Side-chain changes in a minibinder against Hcp1

The starting design is a 92-residue minibinder that sits against its target with one short strand and two helices. The target is a bacterial Hcp1 family effector of the type VI secretion system. All the structures and binding outcomes here are computed predictions, not measurements.

Target sequence: MAIDMFLKVDGVTGESKDSNHTGWTDITSFSWGASQPGNMSVGGGGGAGKVNFNDLHVNALIDKSTTAILKHNASGKHLTKVELSICKAGGQQVEYARITLEDVLVTTVQFTGADNGDTVGVTYAFQASKVKQQYWEQTASGGKGAESSTGWNIKENREA

Starting design: DIHSFNVSEMGPDFRAALADALDARDAGELTLSHLERVKRQLFRELSDLQPGMAFLAALRAMIAASDAPESRAQLPDLDRVTEEYRREREAQ

The predicted pose of the binder on its target:
Amino acid sequence: MAIDMFLKVDGVTGESKDSNHTGWTDITSFSWGASQPGNMSVGGGGGAGKVNFNDLHVNALIDKSTTAILKHNASGKHLTKVELSICKAGGQQVEYARITLEDVLVTTVQFTGADNGDTVGVTYAFQASKVKQQYWEQTASGGKGAESSTGWNIKENREA
Amino acid sequence: DIHSFNVSEMGPDFRAALADALDARDAGELTLSHLERVKRQLFRELSDLQPGMAFLAALRAMIAASDAPESRAQLPDLDRVTEEYRREREAQ
Repeated sequence: MAIDMFLKVDGVTGESKDSNHTGWTDITSFSWGASQPGNMSVGGGGGAGKVNFNDLHVNALIDKSTTAILKHNASGKHLTKVELSICKAGGQQVEYARITLEDVLVTTVQFTGADNGDTVGVTYAFQASKVKQQYWEQTASGGKGAESSTGWNIKENREA
Repeated sequence: DIHSFNVSEMGPDFRAALADALDARDAGELTLSHLERVKRQLFRELSDLQPGMAFLAALRAMIAASDAPESRAQLPDLDRVTEEYRREREAQ
């Protein structure tokens, strides 16, 4: 299954021309996850530590959103919201996952070029106080079905 | 070969020079002085040629994408500053 991915940064306009994501930023790849350290062998009971969410990393080509994202990285000013939409590609584009970050710090802006390349790539990393992940089952007809979601307030270490 | 430049690893003088240049780009007030200041801090804070060239290519793309014609008019100056950076780095 091919996928289409789009990033929306609150208050920032990108260059995506996708009809469902006009003005978003086209994303070529992403990496995100969570972990919780545990130690069942020593000390107190088997209580878990604080959940660690890795920063959301996305790769894109430079577009007009890059300047605004870079200015936030340089200043340390937080973004209100960042969304990554993950869609099934093809004739009927259907969103099947979405990651929403709130109260967001831009932790990385990394530019990448190749010697004989004619484009400049960029990686953004985002760290958030709150995260939400949504998933939608696909119906037998290929449409958007039942939703599952999880939210977490990372700053307060509790479900949101 | 692939070369990368991470803005978050640069010091505060480079980041301030860059922020000032990007603000000036947005305002249509970008000048050669902004570009020279960015190059100077890039040269001071980064010893490798290719990451610096990757950054200057990214800066070129951001200026070329500006809505302000006055800022896009600085592209020839940026091209000259980029070539000066290359020459100065290669001379070391």

The binder's N-terminal strand pairs with a target strand, its His3, Phe5 and Val7 making backbone hydrogen bonds to the target's Gly113, Phe111 and Val109. Its first helix lies across the target's Thr67, Leu70 and Lys71, while its third covers the target's Ile62 and Phe111. Each round alters the best design so far, called the template.

Round one is A54G, and the predicted verdict is a badly impaired binder. Ala54, in the binder's third helix, only grazes the target's Phe111 and Gly113, yet with glycine the model finds no reliable pose. Glycine may loosen the helix as well as removing that small contact.

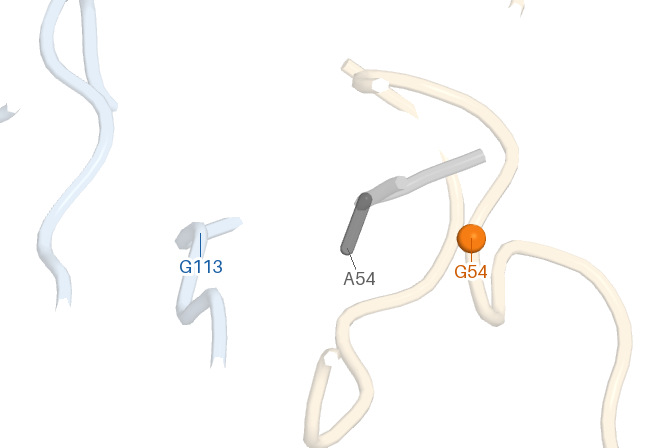
A54G overlaid on the template's pose near target Gly113, with the old side chain gray, the new one orange and target residues blue. Here and below, any dashes link polar atoms that lie close in one sampled model; the discussion ignores those that don't recur across predictions.

In round two, L22S is expected to make the binder less potent. Leu22, in the first helix, rests against the target's Thr67, Leu70 and Lys71. A small, polar serine probably cannot cover that patch, and the variant cannot be placed with confidence.

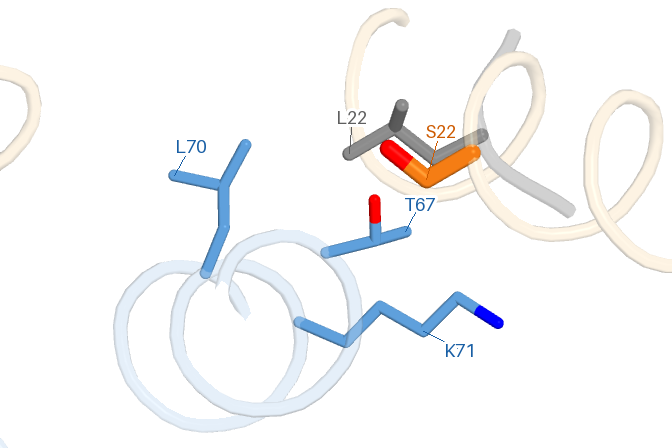
L22S beside target Thr67, Leu70 and Lys71.

For A65L, in round three, the model estimates a large boost in binding. Ala65 in the third helix has no lasting contact, whereas leucine reaches the target's Asp63. The longer side chain seems to fill space that alanine leaves open. This variant becomes the template.

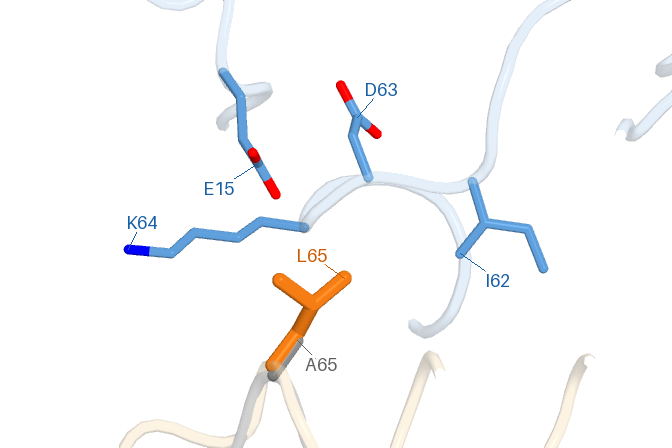
A65L with target Glu15, Ile62, Asp63 and Lys64.

Round four brings N6I+D23N, and the computed verdict is a much poorer binder. In the template, Asn6 hydrogen-bonds to the target's Gln110 and Asp23 forms a salt bridge with its Lys71. Isoleucine cannot make that hydrogen bond, asparagine lacks the charge, and no dependable pose emerges. Either change could be responsible.

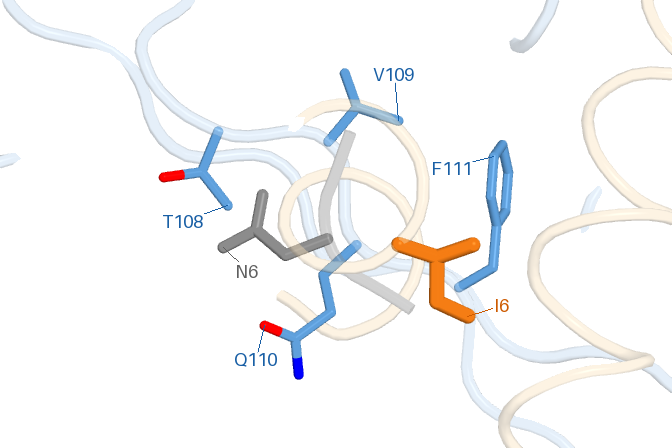
N6I on the template's pose, beside target Thr108, Val109, Gln110 and Phe111.

H3Q, in round five, is predicted to leave the binder far less potent. Besides its backbone pairing, the binder's His3 hydrogen-bonds to the target's Asp115. With glutamine, the placement becomes uncertain. A flexible side chain may suit this strand position less well than a flat ring.

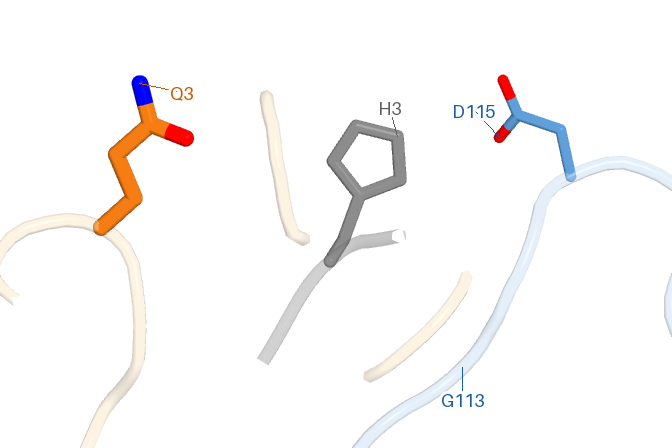
H3Q on the template's pose, with target Gly113 and Asp115.

Round six tries N6S+A58L, which the model estimates to diminish binding sharply. The binder's Asn6 meets the target's Gln110, and its Ala58 sits against the target's Phe111. Serine may be too short for the first contact and leucine too bulky for the second, but the two effects cannot be separated, and there is no trustworthy pose to inspect.

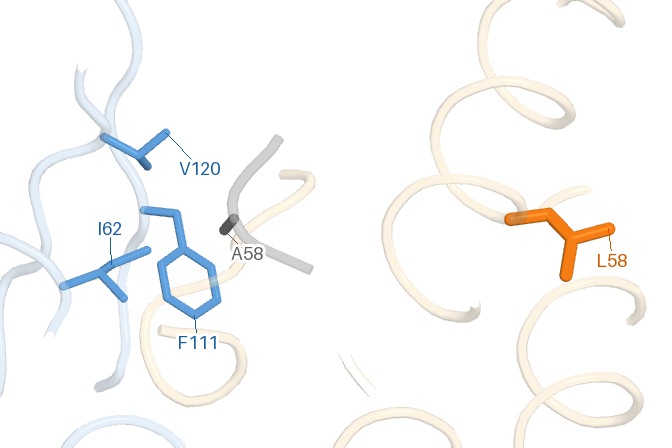
A58L on the template's pose, among target Ile62, Phe111 and Val120.

Round seven is T31R, and the prediction is an impaired binder. Neither threonine nor arginine keeps in touch with the target from this binder loop. Elsewhere, the binder's Ser4 gains a hydrogen bond to the target's Gln110, while its Met62 loses contact with the target's Thr67, so the effect may be indirect.

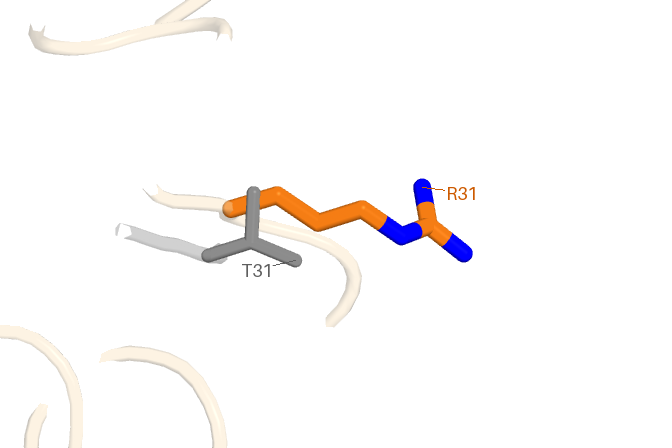
T31R, with no target residue near enough to draw.

In round eight, R89M is expected to make the binder much less potent. Arg89 lies in the fourth helix and has no steady partner on the target, yet the methionine variant has no convincing pose. The contacts do not explain this result.

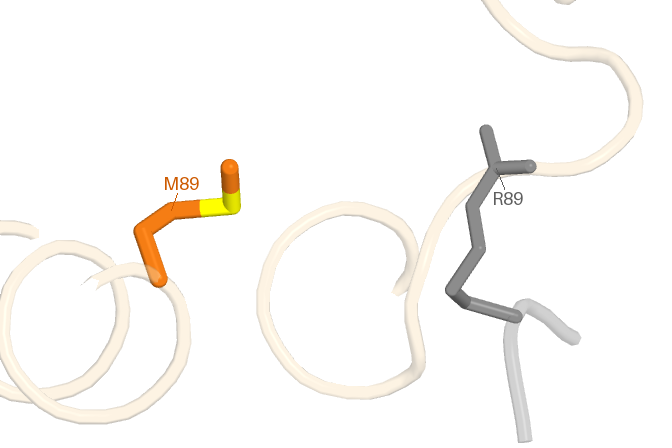
R89M on the template's pose, with no target residue in drawing range.

For N6Y, in round nine, the model estimates a steep fall in binding. The change removes the small amide that meets the target's Gln110, and the binder can no longer be placed reliably. With this position now changed alone, it appears that a compact polar group fits beside the paired strands better than a large ring.

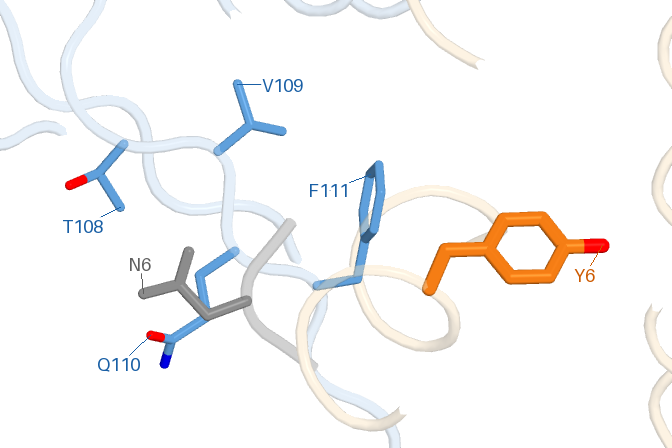
N6Y on the template's pose, along target Thr108 to Phe111.

Round ten is A19V, and the predicted verdict is an improved binder. Ala19 in the first helix makes no regular contact, while valine just brushes the target's Ala74. A little more nonpolar surface at the edge of the interface may help, although the contact is light. A19V joins A65L in the template.

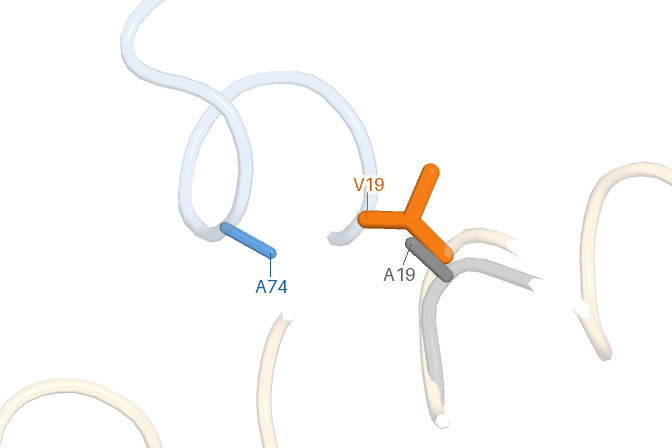
A19V next to target Ala74.

L18I, in round eleven, is predicted to leave the binder about equally potent. Both isomers lean on the target's Leu70 from the first helix, which suggests some tolerance of shape here. The binder's Arg25 also picks up a hydrogen bond to the target's Thr67, but the template keeps leucine.

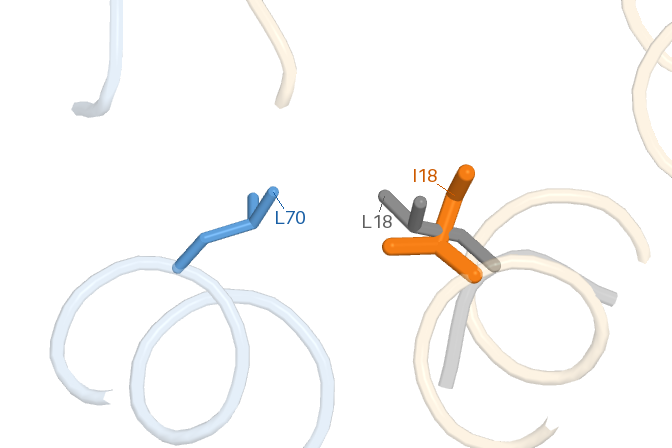
L18I next to target Leu70.

Round twelve tries A61V, and the model estimates greatly diminished binding. Ala61 in the third helix nestles against the target's Ile62, and the valine variant has no clear pose. Valine branches right next to the backbone, which may crowd this spot or strain the helix.

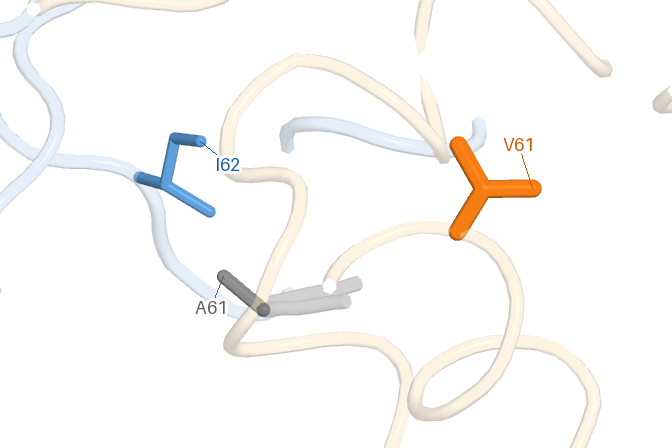
A61V on the template's pose, facing target Ile62.

Round thirteen brings A54V+A61Q, and the computed verdict is a better binder. Where the binder's Ala54 only skimmed the target's Phe111, valine packs against Phe111, Thr112 and Gly113. The binder's Gln61 keeps the contact with the target's Ile62, adds its Val120 and hydrogen-bonds to the backbone of its Asp118. Elsewhere, binder Ile2 gains target Ala114, and binder Met62 leaves target Phe111. Both changes add contacts, so neither can take sole credit, and both enter the template.

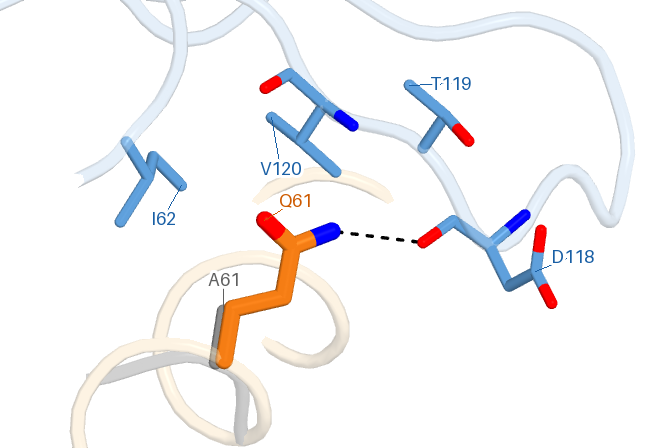
A61Q with target Ile62, Asp118, Thr119 and Val120.

In round fourteen, R86P is expected to leave potency about the same. Arg86 in the fourth helix hydrogen-bonds to the target's Asn116. Proline gives that up, while the binder's Met62 regains the target's Phe111. The hydrogen bond seems dispensable, and a helix-breaking residue may be tolerable so near the chain's end. The template keeps arginine.

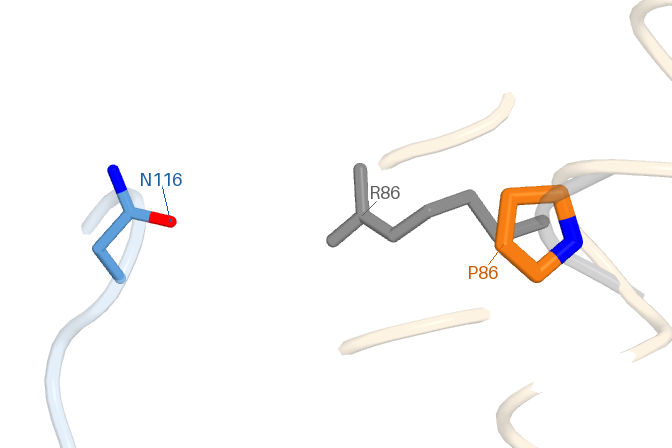
R86P near target Asn116.

For H3Y+T31R, in round fifteen, the model estimates essentially unchanged binding. The binder's Tyr3 preserves the backbone pairing with the target's Gly113 but loses histidine's hydrogen bond and packing with its Asp115. The binder's Arg31 again finds no steady partner. Set beside H3Q, this hints that a ring matters more than the hydrogen bond, though the second change and the newer template blur the comparison. Neither change is kept.

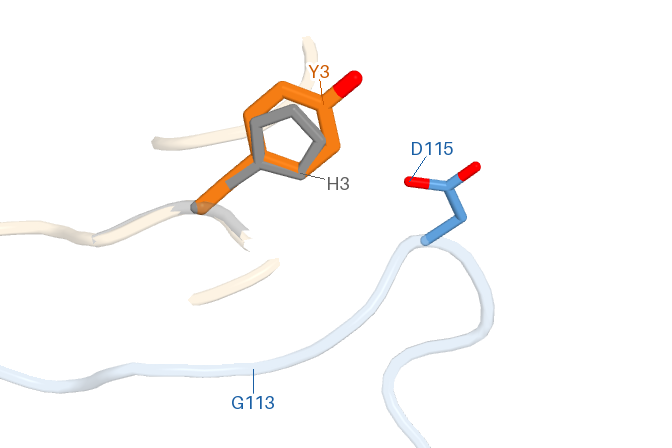
H3Y with target Gly113 and Asp115.

Round sixteen is Q61I, and the predicted verdict is a severely impaired binder. The binder's Gln61 touches the target's Ile62 and Val120 and bonds to its Asp118 backbone. Isoleucine cannot form that bond and yields no reliable pose. Since alanine is tolerated without the bond, the likelier problem is the branching near the backbone that isoleucine shares with valine.

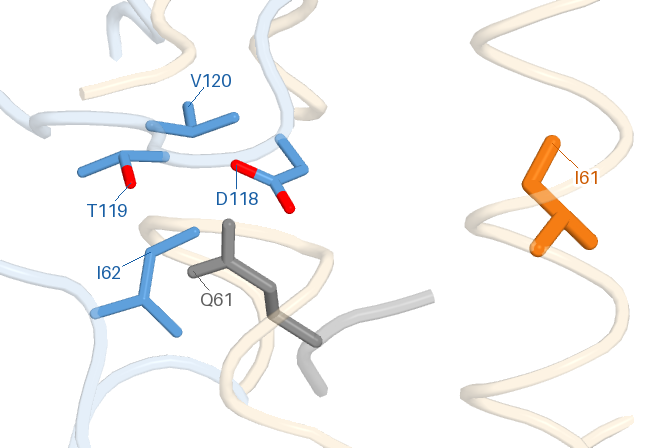
Q61I on the template's pose, with target Ile62, Asp118, Thr119 and Val120.

The best design of the series is the round thirteen template, A19V+A54V+A61Q+A65L, which ranks far above the start in predicted binding and has a confidently modelled interface.

Final design: DIHSFNVSEMGPDFRAALVDALDARDAGELTLSHLERVKRQLFRELSDLQPGMVFLAALRQMIALSDAPESRAQLPDLDRVTEEYRREREAQ

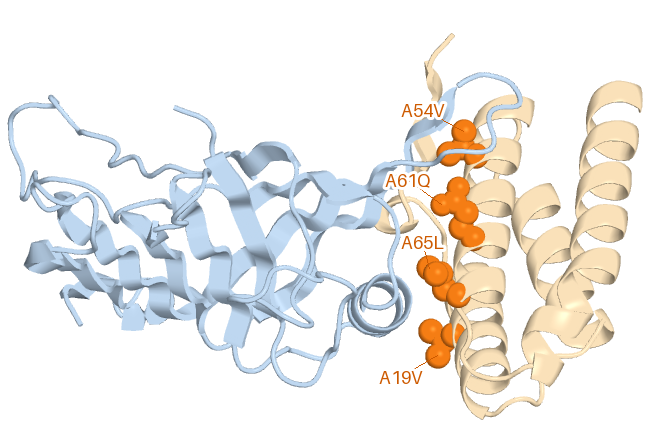
The whole final complex, with the target pale blue, the binder pale orange and the side chains that differ from the start as orange spheres.

Against this target, the predictions favor a binder strand that pairs along the target's Val109 to Gly113. On that strand they prefer Asn6 beside the target's Gln110, and His3, or possibly another ring, near its Asp115. In the binder's first helix they favor nonpolar side chains: leucine or isoleucine at position 18 and leucine at 22 over the target's Leu70, and valine at 19 near its Ala74. The binder's Asp23 and Asp26 pair with the target's Lys71, though neither is tested alone.

In the binder's third helix, the predictions favor Leu65 reaching the target's Ile62 and Asp63, and the combination of Val54 over its Phe111 with Gln61 extending to its Asp118 backbone. Binder position 58 stays small in the best design. The changes to avoid on the binder are glycine at 54, serine at 22, glutamine at 3, tyrosine at 6, and valine or isoleucine at 61. Positions away from the interface also deserve care, since T31R and R89M each lower predicted binding on their own.